Antibody substitutions against general stress protein CsbD

The target is general stress protein CsbD from Alphaproteobacteria, possibly one domain of it: MMNWTDLTKDWSAACERAKRRFPNLRDKDMMRVLKDRKGFEAYLAERHQLTMNEAHEEVEDFLFTEGLNREFSSAALSK
The starting binder is an antibody Fv, with each chain numbered sequentially from its own first residue: VH: EVQLQESGTELVKPGASVKISCKASGYVYTFKYFHWVKQRPEQGLEWIGYINALTGNAKYNEKFKVKATLTADQSSSTAYMQLNSLTSEDSAVYFCKRNVNGKDVIEYWGQGTTLTVSS VL: DIELTQSPSSLSASLGGKVTITCKASQDVSKLHGWYQHKPGKGPRLLIHYADDLEPGIPSRFRGSGSGRDYSFSISNLEGGDIATYYCLQRFIELTFGGGTKLEIK

Predicted starting complex, target first:
Amino acid sequence: MMNWTDLTKDWSAACERAKRRFPNLRDKDMMRVLKDRKGFEAYLAERHQLTMNEAHEEVEDFLFTEGLNREFSSAALSK
Amino acid sequence: EVQLQESGTELVKPGASVKISCKASGYVYTFKYFHWVKQRPEQGLEWIGYINALTGNAKYNEKFKVKATLTADQSSSTAYMQLNSLTSEDSAVYFCKRNVNGKDVIEYWGQGTTLTVSS
Amino acid sequence: DIELTQSPSSLSASLGGKVTITCKASQDVSKLHGWYQHKPGKGPRLLIHYADDLEPGIPSRFRGSGSGRDYSFSISNLEGGDIATYYCLQRFIELTFGGGTKLEIK
């Protein structure tokens, strides 16, 4: 549902949830590592000592949950 | 303070099955991936697979895809590995491991489970 | 499957000396590479992750380097406690261990 471009258009909206989920992200790296999804997955793997398969699994789940947040917010605004 | 406690040493006959456990205790802050590793003196270390204890998703080394089945019980923080159709090639020490993410990433290993398959 | 070719398979060295172990991956693993120490009767101990990052509590006389397909590991100022088997590891596609290097100190 949500793709990488949608997520990164307004990173500030997702940033705090991302930091809670992925505690070893560094703010100084975000501009560089958010440029593409594979780069971010590799960065998660680096920072959290995950395999690339685990990092991919985490990003898939994060995109899913962020997609739900966007749909919830849209429904609230329609009311 | 994180500990991984594996089940005890097993002596089994060829053709049988065994189920090894790995119980996590202590603070676990983030990812719940349990990895399993086989150790034999002359063959070194081999990765068997991992399981995400939250989702039940497992990934396997192709070599072990038929031999091993990984499961987990989230409520008891325990991961399991079942090994089927045992042969002498399965005699080894089996380790579980996981990472705990916090201020630093710290890797924890179980004490190892020695499996001996003999007739 | 990514193969790791670790060299040498065994080493003998003197106290206070230095050893170097190499590890070549069959493809680029993007520094998702590390080094383990394994002593009999204990679980493996991660020394280095991300090619050159020391784990907390590991002395700086242990050192890793490399990128792409080519990685190396060294121990300086060897101590008796360094007698172990050392494995390289990649975690780019699943996990693969190298064949190991048995270190003896004479």
Every structure here was modelled, and every statement about binding derives from a computed judgement of the predicted interface, not from a measurement.

The first mutant carried two heavy-chain substitutions in CDR-H1, F31Y and Y33I. Binding with F31Y and Y33I was predicted to worsen, so the starting design remained the baseline. In that baseline, heavy-chain F31 packed against target F22, H48, L50 and E58, while heavy-chain Y33 packed on L50, E54 and E58 and hydrogen-bonded to E58. The mutant's modelled pose was too uncertain for its new contacts to be read. One plausible reason for the loss is that isoleucine at 33 cannot make the tyrosine's hydrogen bond, but the two changes were not separated.

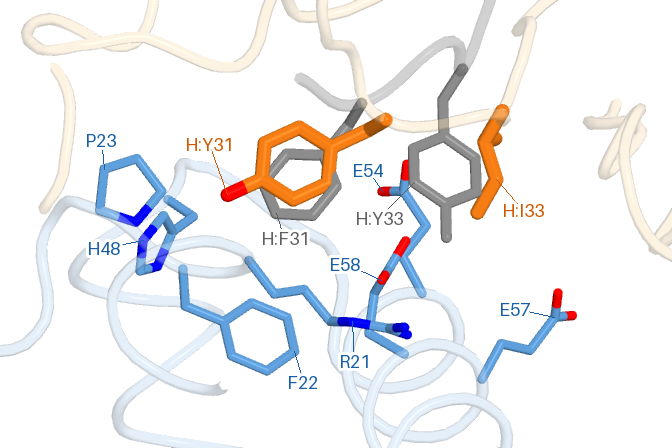
Heavy-chain F31Y and Y33I, with the old side chains in gray, the new ones in orange and target residues R21, F22, P23, H48, E54, E57 and E58 in blue. The close-ups each come from a single predicted structure, whose polar contacts are dashed; the text follows the consensus of the predictions, so the two can differ.

The second mutant had one light-chain substitution in CDR-L2, Y50K. Following Y50K, the binder–target complex was predicted to show essentially unchanged binding, and the baseline was kept. Light-chain Y50 had packed on target E46. K50 still did, and added a salt bridge, as expected when a positive side chain meets a negative one. Elsewhere, light-chain L32 lost its packing on A45. The new charge pair may have been offset by the loss of the aromatic ring and of that neighboring contact.

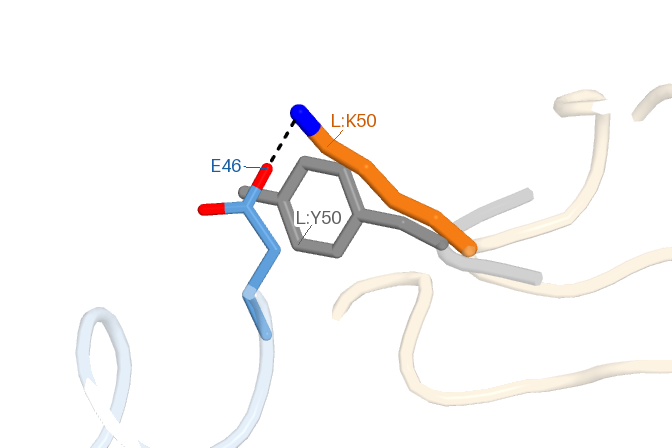
Light-chain Y50K beside target E46.

The third mutant combined heavy-chain Y50T in CDR-H2 with light-chain Y50E in CDR-L2 and light-chain R91K in CDR-L3. Benchmarked against the running best, the Y50T, Y50E and R91K variant was predicted to rank far lower for binding, and the baseline stood. Heavy-chain Y50 had packed on target E54 and hydrogen-bonded to E57. Light-chain Y50 had packed on E46, and the side chain of light-chain R91 had hydrogen-bonded to the backbone of A45 and L50. No dependable pose emerged for the mutant, so its replacement contacts are unknown. Placing a glutamate near target E46 probably brought like charges together, though the share of each substitution cannot be told.

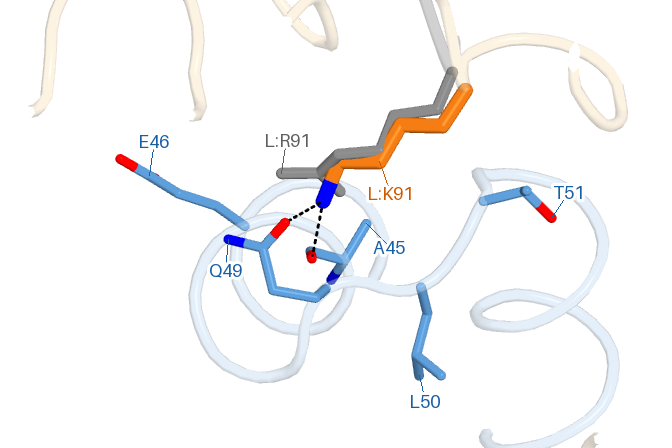
Light-chain R91K with target A45, E46, Q49, L50 and T51.

The fourth mutant carried light-chain L32Q in CDR-L1. It is the L32Q variant whose binding to the target is assessed here, and that binding was predicted to be about on par with that of the running best. The baseline did not change. L32 had packed on target A45 and M52, both nonpolar; Q32 made only slight contact with A42, A45, E46 and L50. Meanwhile, the side chain of light-chain R91 gained a hydrogen bond to the backbone of Q49. That gain may have compensated for the weaker packing of a polar side chain.

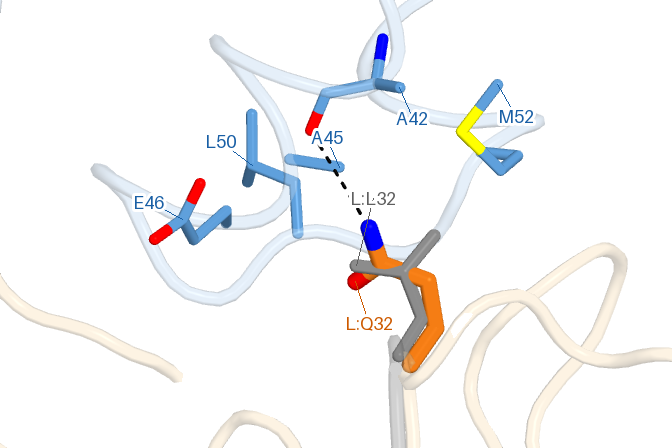
Light-chain L32Q with target A42, A45, E46, L50 and M52.

The fifth mutant joined heavy-chain G102N in CDR-H3 to two light-chain CDR-L3 substitutions, R91S and F92I. If G102N, R91S and F92I were made together, the binder was predicted to bind the target about equally well, and the baseline was retained. The backbone of heavy-chain G102 had hydrogen-bonded to target N24, a contact absent with N102. Light-chain S91 only grazed L50, T51 and M52, where R91 had made several bonds. I92 formed a backbone-to-backbone hydrogen bond with M52 in place of F92's packing. In CDR-H3, heavy-chain I106 gained packing on Q49 while V105 lost its contacts with H48 and Q49. Gains and losses may have balanced, but the contacts do not settle it.

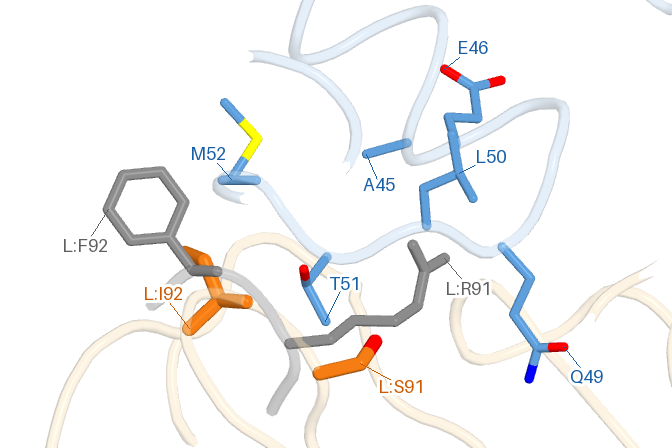
Light-chain R91S and F92I with target A45, E46, Q49, L50, T51 and M52.

The sixth mutant changed the same CDR-L3 position alone, with light-chain R91H. The R91H variant's affinity for the target was estimated to be higher than that of the running best, and it became the new baseline. H91 packed on target Q49 and its side chain hydrogen-bonded to the backbone of L50. This was fewer direct contacts than R91 had made, since those to A45 and T51 were gone. Around it, light-chain F92 gained a backbone-to-backbone hydrogen bond with M52 and heavy-chain I106 packed on Q49. Histidine may suit this spot because it is smaller than arginine yet still combines a flat ring with hydrogen-bonding ability.

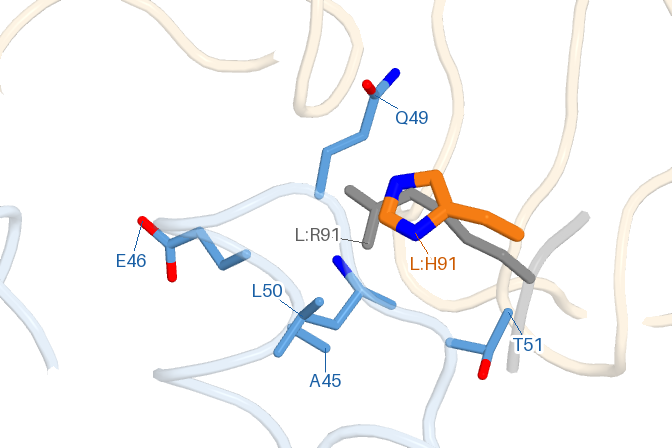
Light-chain R91H with target A45, E46, Q49, L50 and T51.

The seventh mutant paired heavy-chain E107Y in CDR-H3 with light-chain L89K in CDR-L3. Binding with E107Y and L89K was predicted to worsen, and the R91H design stayed as the baseline. Heavy-chain E107 had only brushed target Q49, whereas Y107 packed on it. Light-chain L89 had also touched Q49 lightly, and K89 lost even that. Light-chain H49 gained packing on Q49. The listed contacts do not explain the decline; burying a charged lysine where a leucine had been is one possible cost.

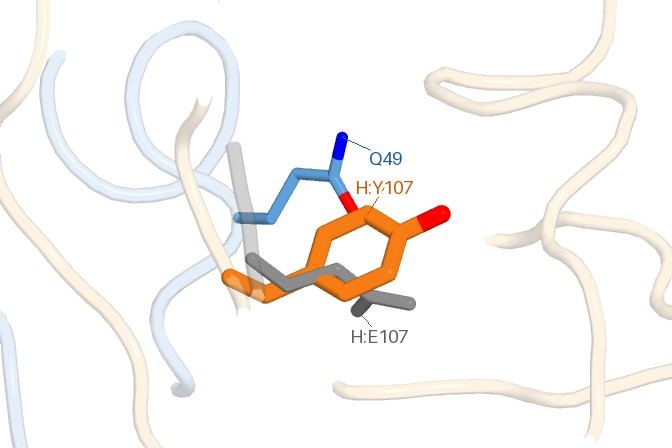
Heavy-chain E107Y beside target Q49.

The eighth mutant combined heavy-chain D104H in CDR-H3 with light-chain Y50W in CDR-L2. Following D104H and Y50W, the binder–target complex was predicted to show severely impaired binding, and the baseline was unchanged. D104 had no steady target contact, and H104 merely grazed target N24. W50 packed on E46 just as Y50 had. The damage appeared elsewhere: the side chain of heavy-chain N101 lost its hydrogen bond to the backbone of R21, heavy-chain I106 lost its packing on Q49, and light-chain F92 lost its backbone bond with M52. The bulk of tryptophan may have disturbed the fit, but either substitution could be responsible.

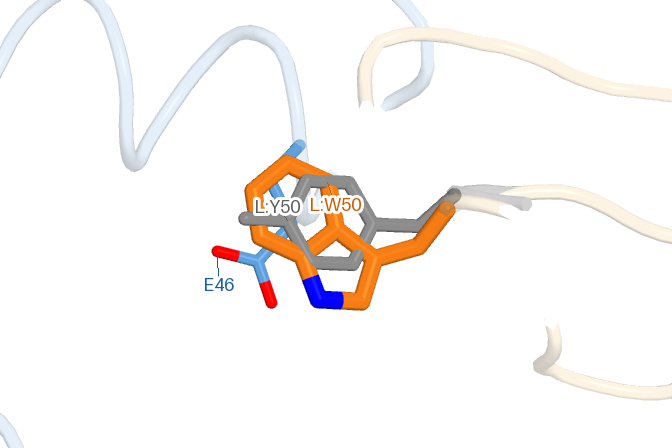
Light-chain Y50W beside target E46.

The ninth mutant tested heavy-chain N52W in CDR-H2 by itself. Benchmarked against the running best, the N52W variant was predicted to rank lower for binding, so the baseline was kept. N52 had hydrogen-bonded to target E57. W52 packed on E57 and D61 instead, without that bond. Nearby, heavy-chain K32 lost its salt bridge with E58 and heavy-chain Y33 its packing on L50. A large, mostly nonpolar ring is probably a poor exchange for a small polar side chain facing acidic residues.

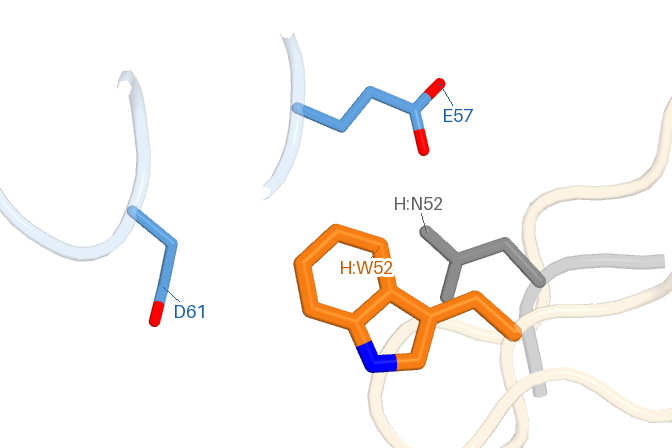
Heavy-chain N52W with target E57 and D61.

The tenth mutant carried two heavy-chain substitutions in CDR-H3, K103L and E107Y. It is the K103L and E107Y variant whose binding to the target is assessed here, and that binding was predicted to be weaker than that of the running best. The baseline stood. K103 had touched target P23 and N24 only lightly, and L103 had no steady contact. Y107 again packed on Q49, where E107 had barely reached. The added packing did not bring a predicted gain, and the contacts leave the cause open.

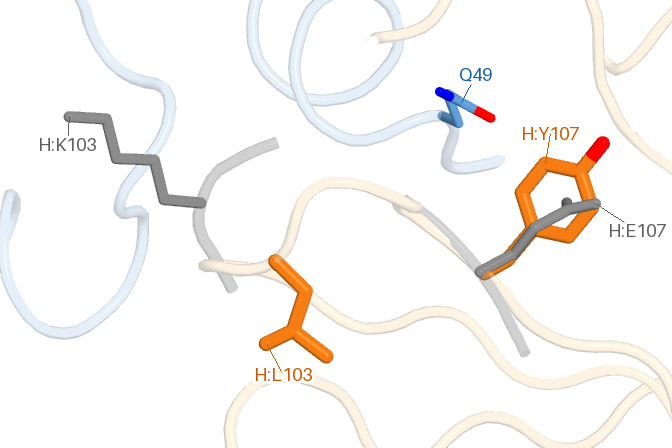
Heavy-chain K103L and E107Y, with the old binder laid onto the new pose and target Q49 drawn.

The eleventh mutant joined heavy-chain F31I in CDR-H1 to light-chain H91S in CDR-L3. If F31I and H91S were made together, the binder was predicted to bind the target much worse, and the baseline remained. F31 had packed on target F22, H48, L50 and E58; I31 held no steady contact. H91 had packed on Q49 and bonded to the backbone of L50, whereas S91 packed only on T51. Heavy-chain Y50 gained packing on N53 and E57, but heavy-chain N101 lost its contacts with R21 and P23. The loss of two ring-bearing side chains may account for much of the drop, without showing which mattered more.

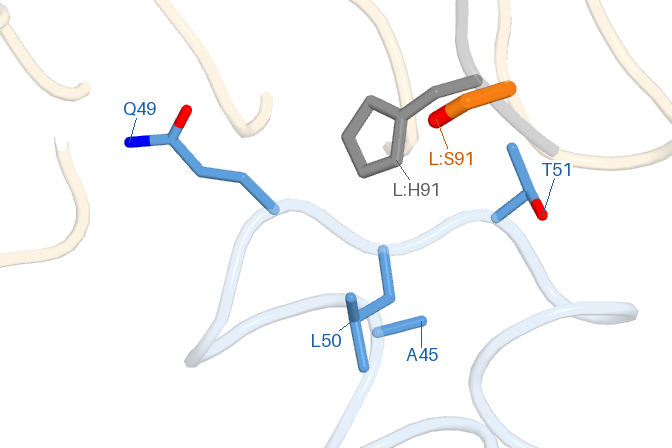
Light-chain H91S with target A45, Q49, L50 and T51.

The twelfth mutant paired heavy-chain I106L in CDR-H3 with light-chain F92Y in CDR-L3. The I106L and F92Y variant's affinity for the target was estimated to be higher than that of the running best, and both substitutions were carried into the new baseline. I106 had packed on target Q49; L106 packed on both H48 and Q49. Light-chain Y92 kept F92's packing on M52, although the backbone hydrogen bond there was absent from this model. Leucine's different branching may have let it reach H48, but the pair was tested only together.

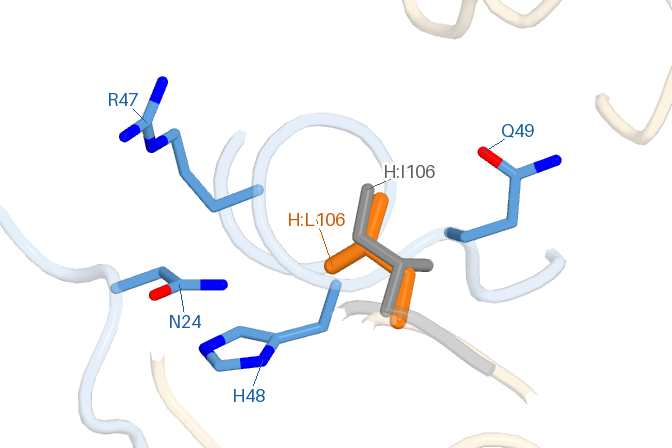
Heavy-chain I106L with target N24, R47, H48 and Q49.

The thirteenth mutant combined heavy-chain F31R in CDR-H1, heavy-chain G102L in CDR-H3 and light-chain Y92I in CDR-L3. Binding with F31R, G102L and Y92I was predicted to worsen, and the baseline did not move. R31 formed a salt bridge with target E58, packed on H48 and hydrogen-bonded through its side chain to the backbone of R21, but it lost F31's packing on F22 and L50. L102 only grazed P23 and N24. I92 kept a backbone bond with M52 but not the ring's packing. Heavy-chain L106 also lost Q49. The new polar contacts perhaps did not repay the lost aromatic packing.

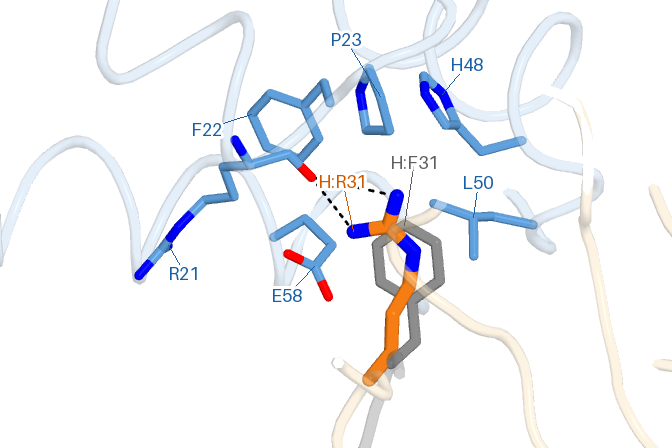
Heavy-chain F31R with target R21, F22, P23, H48, L50 and E58.

The fourteenth mutant carried heavy-chain F31L in CDR-H1 and K103Y in CDR-H3. Following F31L and K103Y, the binder–target complex was predicted to show badly impaired binding, and the baseline was retained. L31 had no steady contact in place of F31's packing on target F22, H48, L50 and E58. Y103 did pack on P23, which K103 had only brushed. Light-chain E94 lost a hydrogen bond to N53. Leucine is nonpolar but lacks phenylalanine's flat ring, which may be why it did not substitute well, though K103Y could have contributed.

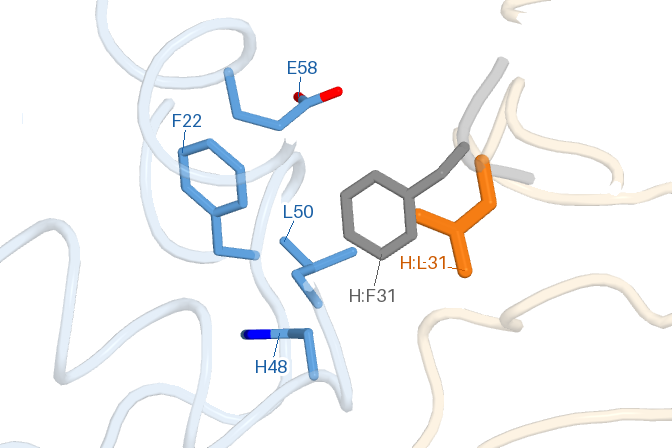
Heavy-chain F31L with target F22, H48, L50 and E58.

The fifteenth mutant had three heavy-chain substitutions: A53S and A58T in CDR-H2, and N99P in CDR-H3. Benchmarked against the running best, the A53S, A58T and N99P variant was predicted to rank higher for binding, and all three substitutions entered the new baseline. Positions 53 and 58 had no steady target contact before or after. N99's side chain had hydrogen-bonded to the backbone of target Q49; P99 packed on L50 instead. The salt bridge between heavy-chain K32 and E58 disappeared. Nonpolar proline against nonpolar leucine is a sensible match, but the gain belongs to the trio.

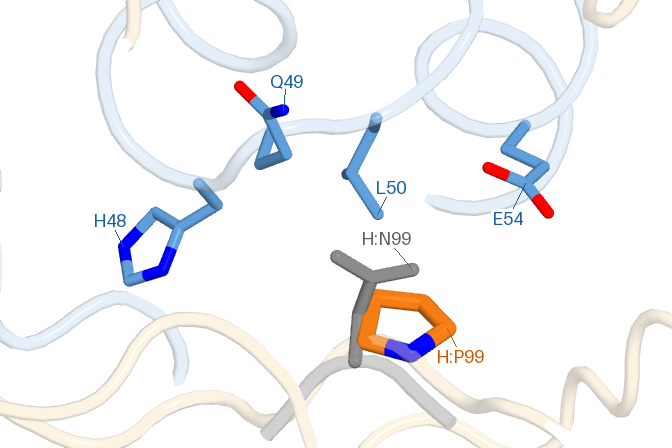
Heavy-chain N99P with target H48, Q49, L50 and E54.

The sixteenth mutant paired heavy-chain K59Q in CDR-H2 with light-chain Y50V in CDR-L2. It is the K59Q and Y50V variant whose binding to the target is assessed here, and that binding was predicted to be weaker than that of the running best. The baseline stayed as it was. K59 had only brushed target N53, while Q59 hydrogen-bonded to it. V50 still packed on E46, and light-chain H49 gained a side-chain hydrogen bond to the backbone of E46. These gains do not explain the decline; valine's smaller surface, or the loss of lysine's positive charge near an acidic target, may have contributed.

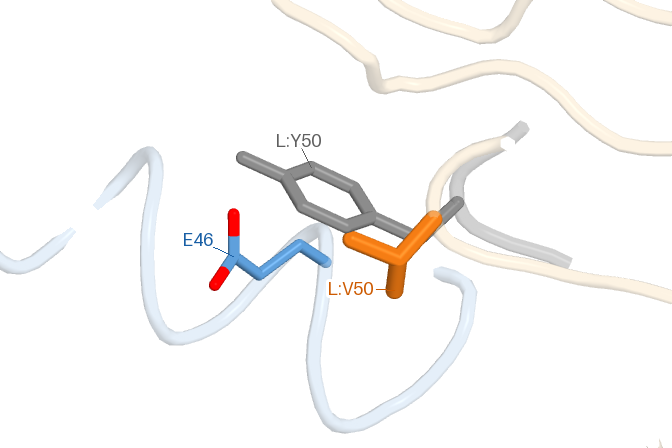
Light-chain Y50V beside target E46.

The overall best was therefore the fifteenth mutant, predicted to bind far better than the starting design. It carried heavy-chain A53S, A58T, N99P and I106L, and light-chain R91H and F92Y: VH: EVQLQESGTELVKPGASVKISCKASGYVYTFKYFHWVKQRPEQGLEWIGYINSLTGNTKYNEKFKVKATLTADQSSSTAYMQLNSLTSEDSAVYFCKRPVNGKDVLEYWGQGTTLTVSS VL: DIELTQSPSSLSASLGGKVTITCKASQDVSKLHGWYQHKPGKGPRLLIHYADDLEPGIPSRFRGSGSGRDYSFSISNLEGGDIATYYCLQHYIELTFGGGTKLEIK

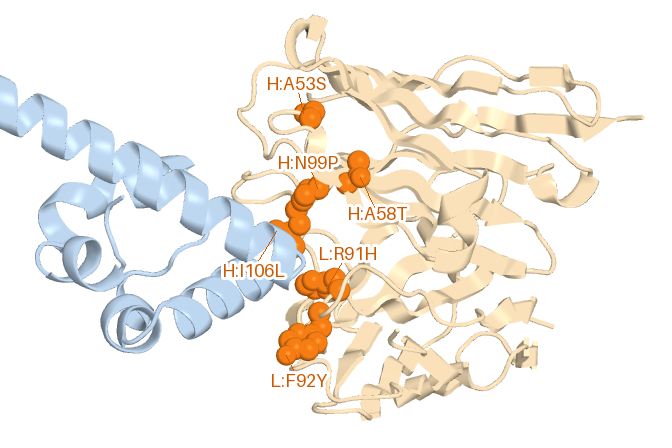
The whole final complex, with the target in pale blue, the binder in pale orange and the side chains that differ from the start as orange spheres.

What, then, does this target want from a binder? The predictions favor a heavy chain with an aromatic residue at 31, set against target F22, H48, L50 and E58. Tyrosine, isoleucine, arginine and leucine there all appeared in mutants that ranked lower, though always with other substitutions. Beside it, Y33, H35, Y50 and N52 offer hydrogen bonds to the acidic stretch E54, E57 and E58. At 52, a small polar side chain is favored over tryptophan, which was tested alone.

In CDR-H3, a nonpolar side chain at 106 suits H48 and Q49, and proline at 99 suits L50, although both arrived in company. Extra contact at 107 or 103 is no promise of better binding: every mutant altered at either position ranked lower.

On the light chain, histidine at 91 has the clearest support, since it was predicted to improve on arginine by itself. An aromatic residue at 92 is a reasonable choice against M52, with tyrosine favored only as part of a pair. Position 32 tolerated glutamine as well as leucine. At position 50, facing E46, tyrosine and lysine ranked about equally; glutamate, tryptophan and valine came with losses, each in a combination. Avoid adding negative charge near E46, and do not judge a substitution by its new contacts alone.